# Antibody substitutions against a fission yeast enzyme

The target is a putative holo-[acyl-carrier-protein] synthase from Schizosaccharomyces pombe. The binder, an antibody Fv, faces a site made of helices, strands and adjoining loops. All structures and binding effects here are computed, not measured.

Target sequence: MGLGIDILKISRISRLIQRSPEWEKNFLKKCLCENEIKKYNLIKSNSSLPRLSEQAKWLAVRWCVKEAVFKALQPNFRVYMSMMEYVRTPTGYPSVVIHDPRFPLSPVMVSVSHEEDLVVANALYLPSMPKT

Starting binder: VH: EVQLVQSGAEVKKPGASVKVSCKASGYTFTDFYMHWVRQAPGQGLEWIGYIDPKSGETTYARKFQGRVTMTADTSTSTVYMELSSLRSEDTAVYYCARALNPLYWGFAYWGQGTLVTVSS VL: DVQVTQSPSSLSASVGDRVTITCRSSQSLSLEELFELISWYLHKPGKAPQLLIYELILRASGVPDRFSGSGSGTDFTLTISSLQPEDFATYYCQQKSKGTYTFGQGTKVEIK

The two are predicted to dock like this:
Amino acid sequence: MGLGIDILKISRISRLIQRSPEWEKNFLKKCLCENEIKKYNLIKSNSSLPRLSEQAKWLAVRWCVKEAVFKALQPNFRVYMSMMEYVRTPTGYPSVVIHDPRFPLSPVMVSVSHEEDLVVANALYLPSMPKT
Amino acid sequence: EVQLVQSGAEVKKPGASVKVSCKASGYTFTDFYMHWVRQAPGQGLEWIGYIDPKSGETTYARKFQGRVTMTADTSTSTVYMELSSLRSEDTAVYYCARALNPLYWGFAYWGQGTLVTVSS
Amino acid sequence: DVQVTQSPSSLSASVGDRVTITCRSSQSLSLEELFELISWYLHKPGKAPQLLIYELILRASGVPDRFSGSGSGTDFTLTISSLQPEDFATYYCQQKSKGTYTFGQGTKVEIK
Repeated sequence: MGLGIDILKISRISRLIQRSPEWEKNFLKKCLCENEIKKYNLIKSNSSLPRLSEQAKWLAVRWCVKEAVFKALQPNFRVYMSMMEYVRTPTGYPSVVIHDPRFPLSPVMVSVSHEEDLVVANALYLPSMPKT
Repeated sequence: EVQLVQSGAEVKKPGASVKVSCKASGYTFTDFYMHWVRQAPGQGLEWIGYIDPKSGETTYARKFQGRVTMTADTSTSTVYMELSSLRSEDTAVYYCARALNPLYWGFAYWGQGTLVTVSS
Repeated sequence: DVQVTQSPSSLSASVGDRVTITCRSSQSLSLEELFELISWYLHKPGKAPQLLIYELILRASGVPDRFSGSGSGTDFTLTISSLQPEDFATYYCQQKSKGTYTFGQGTKVEIK
């Protein structure tokens, strides 16, 4: 069993992605999985002026959730944020897929909230029962 | 490999009921909703509803409310869809379908289809 | 209660053509909702439907890269960049909303 929590400011992400295209590219490679990079690129290509806050919020949620998941798993497993994908279940709840054979199903329950400039995320790791 | 195997074709008269089965294998049956979709001749795909095999909870499209009942048997990994008060418009191929995985809902796995013919 | 309107209802095309199919939702969706709620299928007579695109833009396993999805607001599209002989079929969009699932009425792509 493991528990993780993280909190961060959306404005921090805004400033980081404004800093340079090279920094943004390297950050995306370290933080996002392939599916998420494709989605982020669509968000950017549909941008007009004042879209930076949407981009920053989208990244902030994923970073915050993935930090919380990392902390919940670290006693038991080593995983990278780029292996993780933030998704919603068919019922609409937030969840995380880990693109690693050790985790054919999500190993964590997650919850995310935001208010103004802050994002908070929680993750709970519950070991599953052996099947055979 | 994931497999969904459906029961055979049915011929029914108007006013009767039909019960189509879908036997699942190759995955943990209770981890996924099972959806039902039909296609009448010359028509498009039409979603009927789903069942959660773990809880037995169902959701039906408004058009089918009151005429459709879905059940699941976890001991045989089989879902059933029963459609009552049949009309000629219910003539269709009926499919069961499952999502890609529990977290991505796109219907990646389909049964072979069951033709239900309603005629006098 | 969500309605999804698909256009065109049919089209004729030649191998190598670029084909674009559009669906319009009665419900305006944020971009994040479009990612969560939109899928595309291919269906040929006598066969089960085949998932092409899920989460608006992601290709299902084994789907060639000539298929792509996009969208914003109420409109979402499937594009086939260079039509192949095996692509003559009927295509459906599908939207999820509040536990229900709605298919567009379909677009039949026929050989010219």

Numbering is sequential along each chain, and binder residues are marked heavy or light. The reference is the best design so far, initially the starting binder.

## CDR-H1, CDR-H3 and the neighbouring light loops

Problem 1. Heavy F32→Y changes a residue with no stable target contact. Which is predicted to bind more tightly, variant or reference?

Solution. Neither; they look equivalent, and the reference stays. Tyrosine makes no lasting contact either, which probably explains the tie.

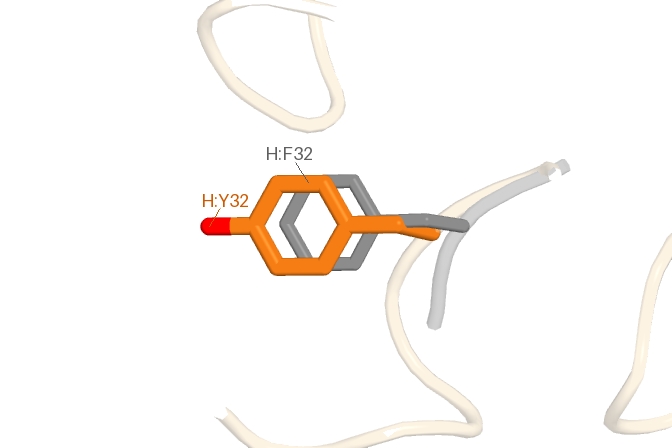
Heavy F32→Y has no target residue near enough to draw; close-ups show old side chains in gray, new ones in orange and target residues in blue. Here and below, any dashes link polar atoms that lie close in one sampled model; the discussion ignores those that don't recur across predictions.

Problem 2. Heavy W105 grazes target P90, while light F35 rests against target K39, L42 and I43. What happens to predicted affinity with heavy W105→V + light F35→N?

Solution. It falls sharply, and the reference stays. No reliable bound arrangement emerges. Small, polar asparagine may cover the helix poorly, but either substitution could be responsible.

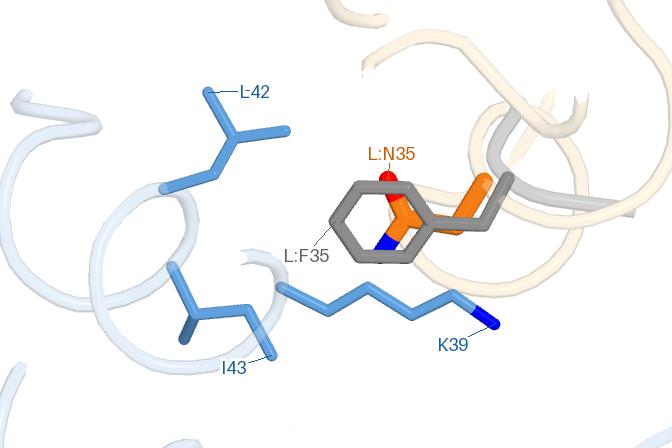
Light F35→N with target K39, L42 and I43.

Problem 3. Heavy Y104 hydrogen-bonds to target E85 and touches V87. Does heavy Y104→R improve predicted binding?

Solution. Yes, greatly, and this becomes the reference. Arginine forms a salt bridge with target E85, which likely outweighs repulsion from target K39. Elsewhere, light L31 gains contact with target L42 and light L58 with target K39, while light E32 loses its salt bridge to target R62.

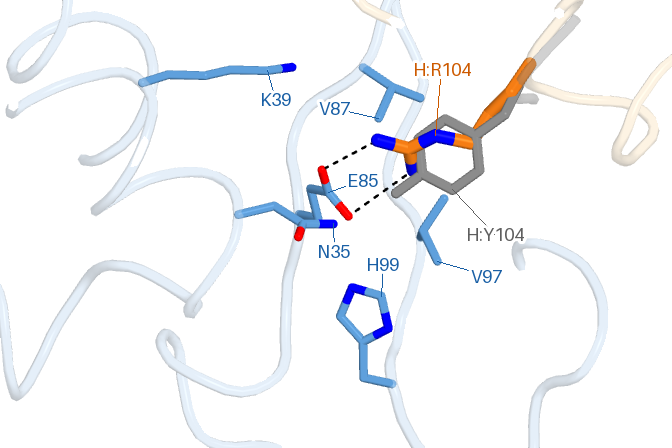
Heavy Y104→R with target K39, E85 and V87.

Problem 4. Heavy R104 pairs with target E85; light K96 touches target P90 and hydrogen-bonds to its backbone. Does heavy R104→G + light K96→V compromise predicted recognition?

Solution. Yes, severely, so the reference stays. Light V96 still touches target P90, and heavy G104 only brushes it. Losing the salt bridge and lysine's hydrogen bond probably outweighs new contacts from heavy D31 to target L105 and light G99 to target P90. Neither substitution's share is isolated.

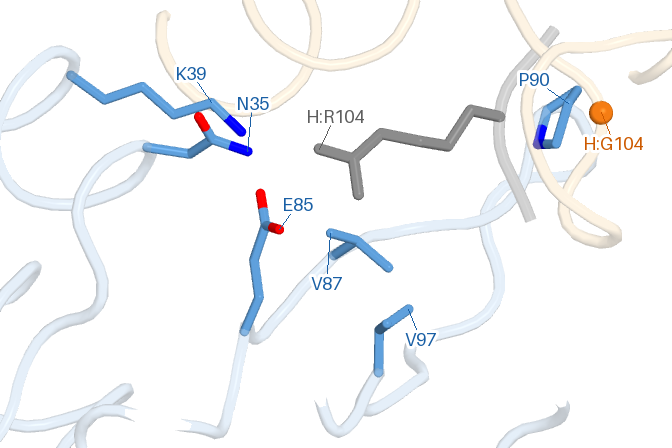
Heavy R104→G with target K39, E85 and P90.

## The helical face and the adjacent strands

Problem 5. Light L58→A shortens a side chain lying against target N35 and K39. Which is expected to bind more tightly, variant or reference?

Solution. The reference, by a wide margin, and it stays. The variant cannot be placed on the target with confidence. Alanine is probably too short to replace leucine's packing against the helix.

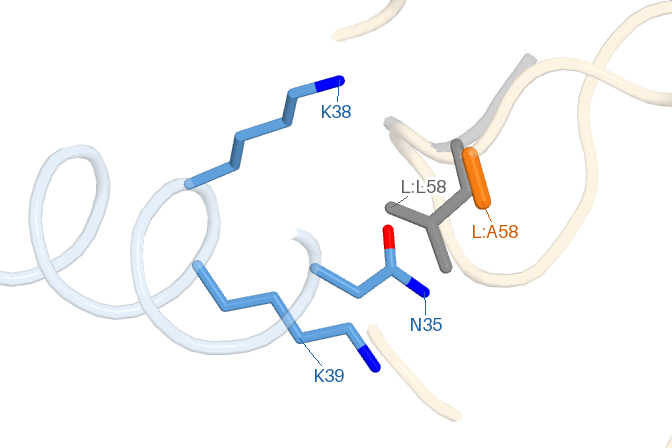
Light L58→A with target N35, K38 and K39.

Problem 6. Heavy L103 touches target V97. What happens to modelled affinity with heavy L103→D?

Solution. It holds steady, and the reference stays. Aspartate still touches target V97 and adds a hydrogen bond to S95, perhaps offsetting the cost of bringing a charge into the interface.

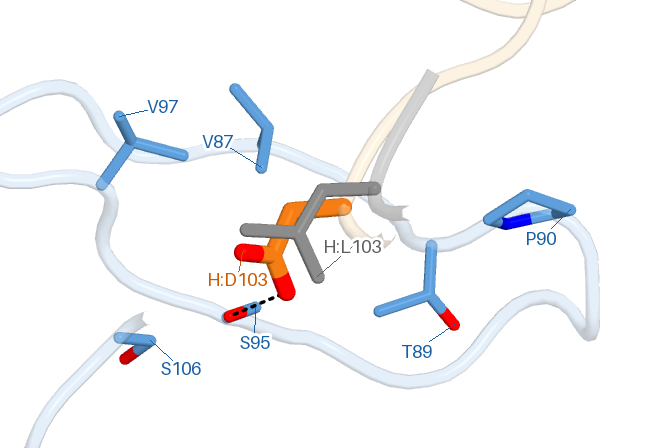
Heavy L103→D with target T89, S95 and V97.

Problem 7. Light L31 sits against target L42 and I43; light Y54, in the framework, skims target N35. Does light L31→T + light Y54→P improve predicted binding?

Solution. No, it declines steeply, and the reference stays. There is no dependable model of this complex. Threonine may weaken hydrophobic packing and proline may distort the backbone, but their effects cannot be separated.

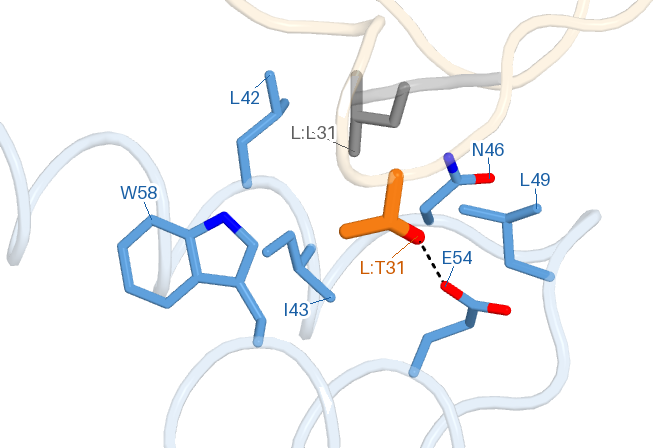
Light L31→T with target L42, I43 and W58.

Problem 8. Light R59 lies near target K38, another positive charge. Does light R59→K compromise predicted recognition?

Solution. No, recognition is about the same, and the reference stays. Lysine makes no persistent target contact, suggesting that the original repulsion matters little.

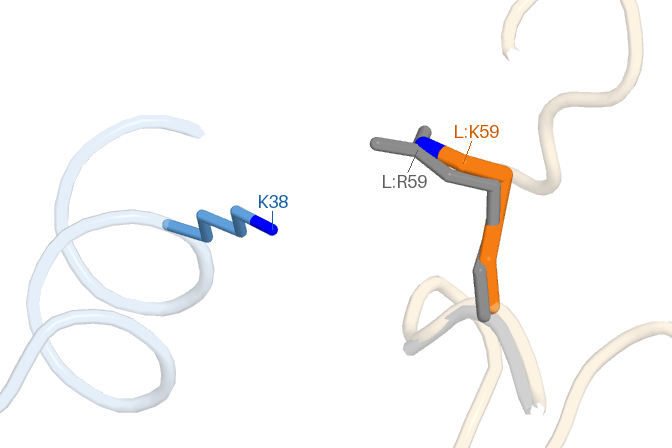
Light R59→K with target K38.

## CDR-L1 and CDR-H3 across the strands

Problem 9. Light E36→F replaces a glutamate that lies against target R88 and forms a salt bridge with it. Which is predicted to bind more tightly, variant or reference?

Solution. The variant, which becomes the reference. Phenylalanine covers target V87 and R88, while light E32 regains its salt bridge to target R62 and hydrogen-bonds to target W58. Ring packing here seems worth more than the lost charge pair.

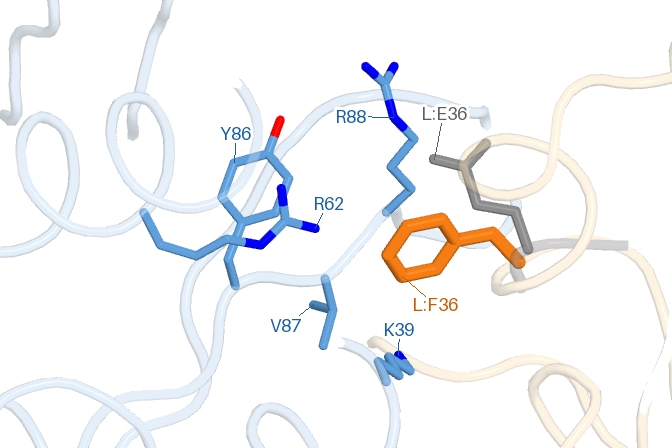
Light E36→F with target R62, V87 and R88.

Problem 10. Heavy N101 has no stable target contact, and heavy L103 now touches target V97 and S106. What happens to predicted affinity with heavy N101→H + heavy L103→D?

Solution. It rises, and both substitutions enter the reference. Histidine meets target V97, while aspartate touches target T89 and S95, hydrogen-bonding to the latter. Heavy Y33 also reaches target T91. Aspartate alone is neutral on the earlier reference, so the gain may depend on histidine or on the combination.

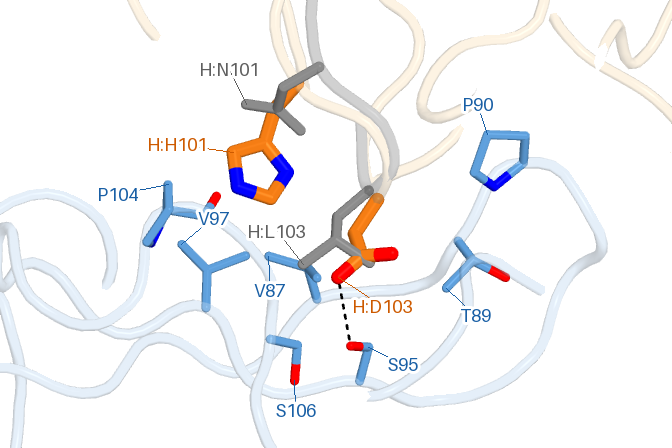
Heavy N101→H + heavy L103→D with target T89, S95 and V97.

Problem 11. Heavy R104 forms a salt bridge with target E85, close to target K39. Does heavy R104→Y improve predicted binding in this setting?

Solution. No, it declines, and the reference stays. Tyrosine hydrogen-bonds to target E85 and lies against E85, V87 and V97, while light L58 loses contact with target K39. The charge pair again appears more valuable than a ring at this position.

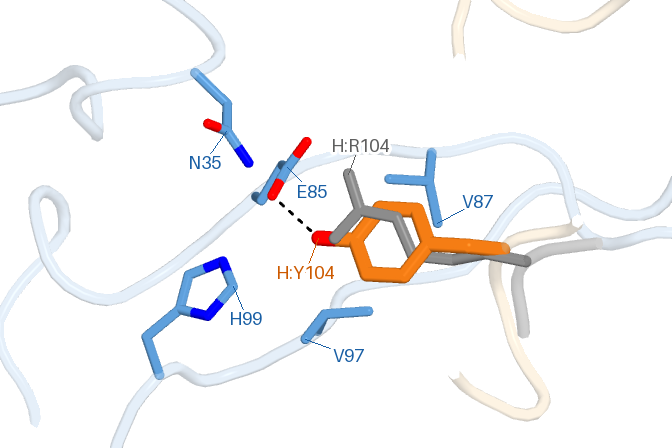
Heavy R104→Y with target E85, V87 and V97.

Problem 12. Light F36 covers target V87 and R88. Does light F36→Y compromise modelled recognition?

Solution. No, it is essentially unaffected, and the reference stays. Tyrosine keeps that packing and hydrogen-bonds to target R62 and the backbone of target Y86, while heavy Y33 loses contact with target T91. The new bonds may merely repay the cost of stripping water from the hydroxyl.

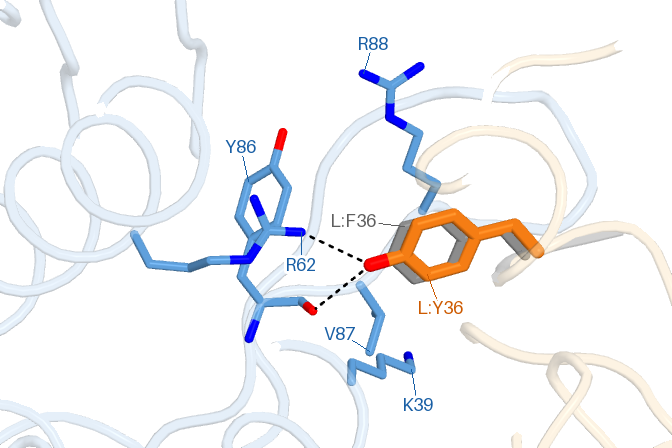
Light F36→Y with target R62, Y86, V87 and R88.

Problem 13. Heavy K54→Y + light F36→L replaces a lysine without lasting target contact and the ring on target V87 and R88. Which is expected to bind more tightly, variant or reference?

Solution. The reference, which stays. Heavy Y54 finds no stable contact, light L36 keeps only target R88, and heavy Y33 loses target T91. Reduced packing by leucine is a plausible cause, though the heavy substitution may contribute.

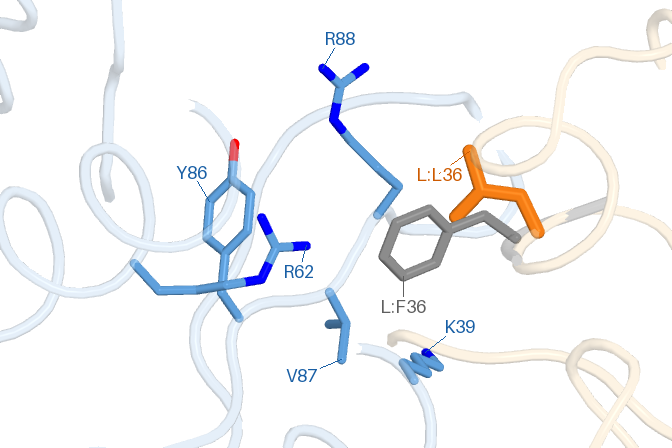
Light F36→L with target V87 and R88.

## CDR-H1 at the target's P90 loop

Problem 14. Heavy Y33 rests on target P90 and T91. What happens to predicted affinity with heavy Y33→F?

Solution. It holds steady, and the reference stays. Phenylalanine keeps the same contacts, suggesting that the hydroxyl is dispensable.

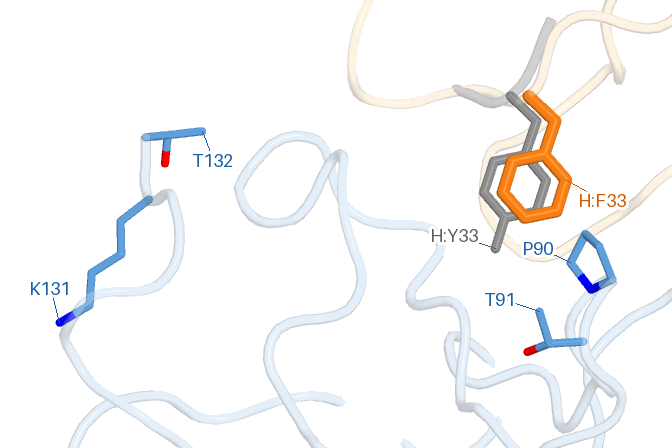
Heavy Y33→F with target P90 and T91.

## The whole interface

The best design carries heavy N101→H + heavy L103→D + heavy Y104→R + light E36→F. It is predicted to bind far better than the start, with a confidently modelled interface.

Final binder: VH: EVQLVQSGAEVKKPGASVKVSCKASGYTFTDFYMHWVRQAPGQGLEWIGYIDPKSGETTYARKFQGRVTMTADTSTSTVYMELSSLRSEDTAVYYCARALHPDRWGFAYWGQGTLVTVSS VL: DVQVTQSPSSLSASVGDRVTITCRSSQSLSLEELFFLISWYLHKPGKAPQLLIYELILRASGVPDRFSGSGSGTDFTLTISSLQPEDFATYYCQQKSKGTYTFGQGTKVEIK

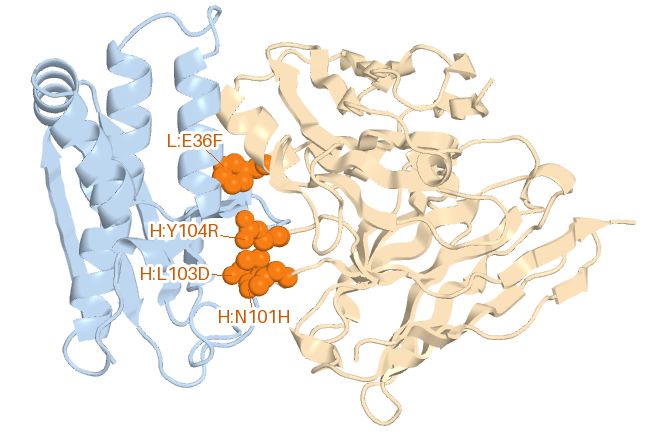
The final complex, with the target pale blue, the binder pale orange and side chains differing from the start as orange spheres.

On the strands, the predictions favor arginine at heavy 104, facing target E85, and phenylalanine or tyrosine at light 36, covering target V87 and R88. They also favor heavy H101 and D103 together, against target V97, T89 and S95.

On the helical face, they favor leucine's hydrophobic reach at light 58. Hydrophobic light L31 and F35 look worth keeping, as does light K96, which hydrogen-bonds to target P90, though these are tested only in paired substitutions. Conservative changes at heavy 32, heavy 33 and light 59 make little predicted difference.

The predictions argue against alanine at light 58, giving up the charge at heavy 104, and paired substitutions that shrink contacting side chains, including those that remove heavy W105 or light Y54. Extra hydrogen bonds alone do not ensure better predicted binding.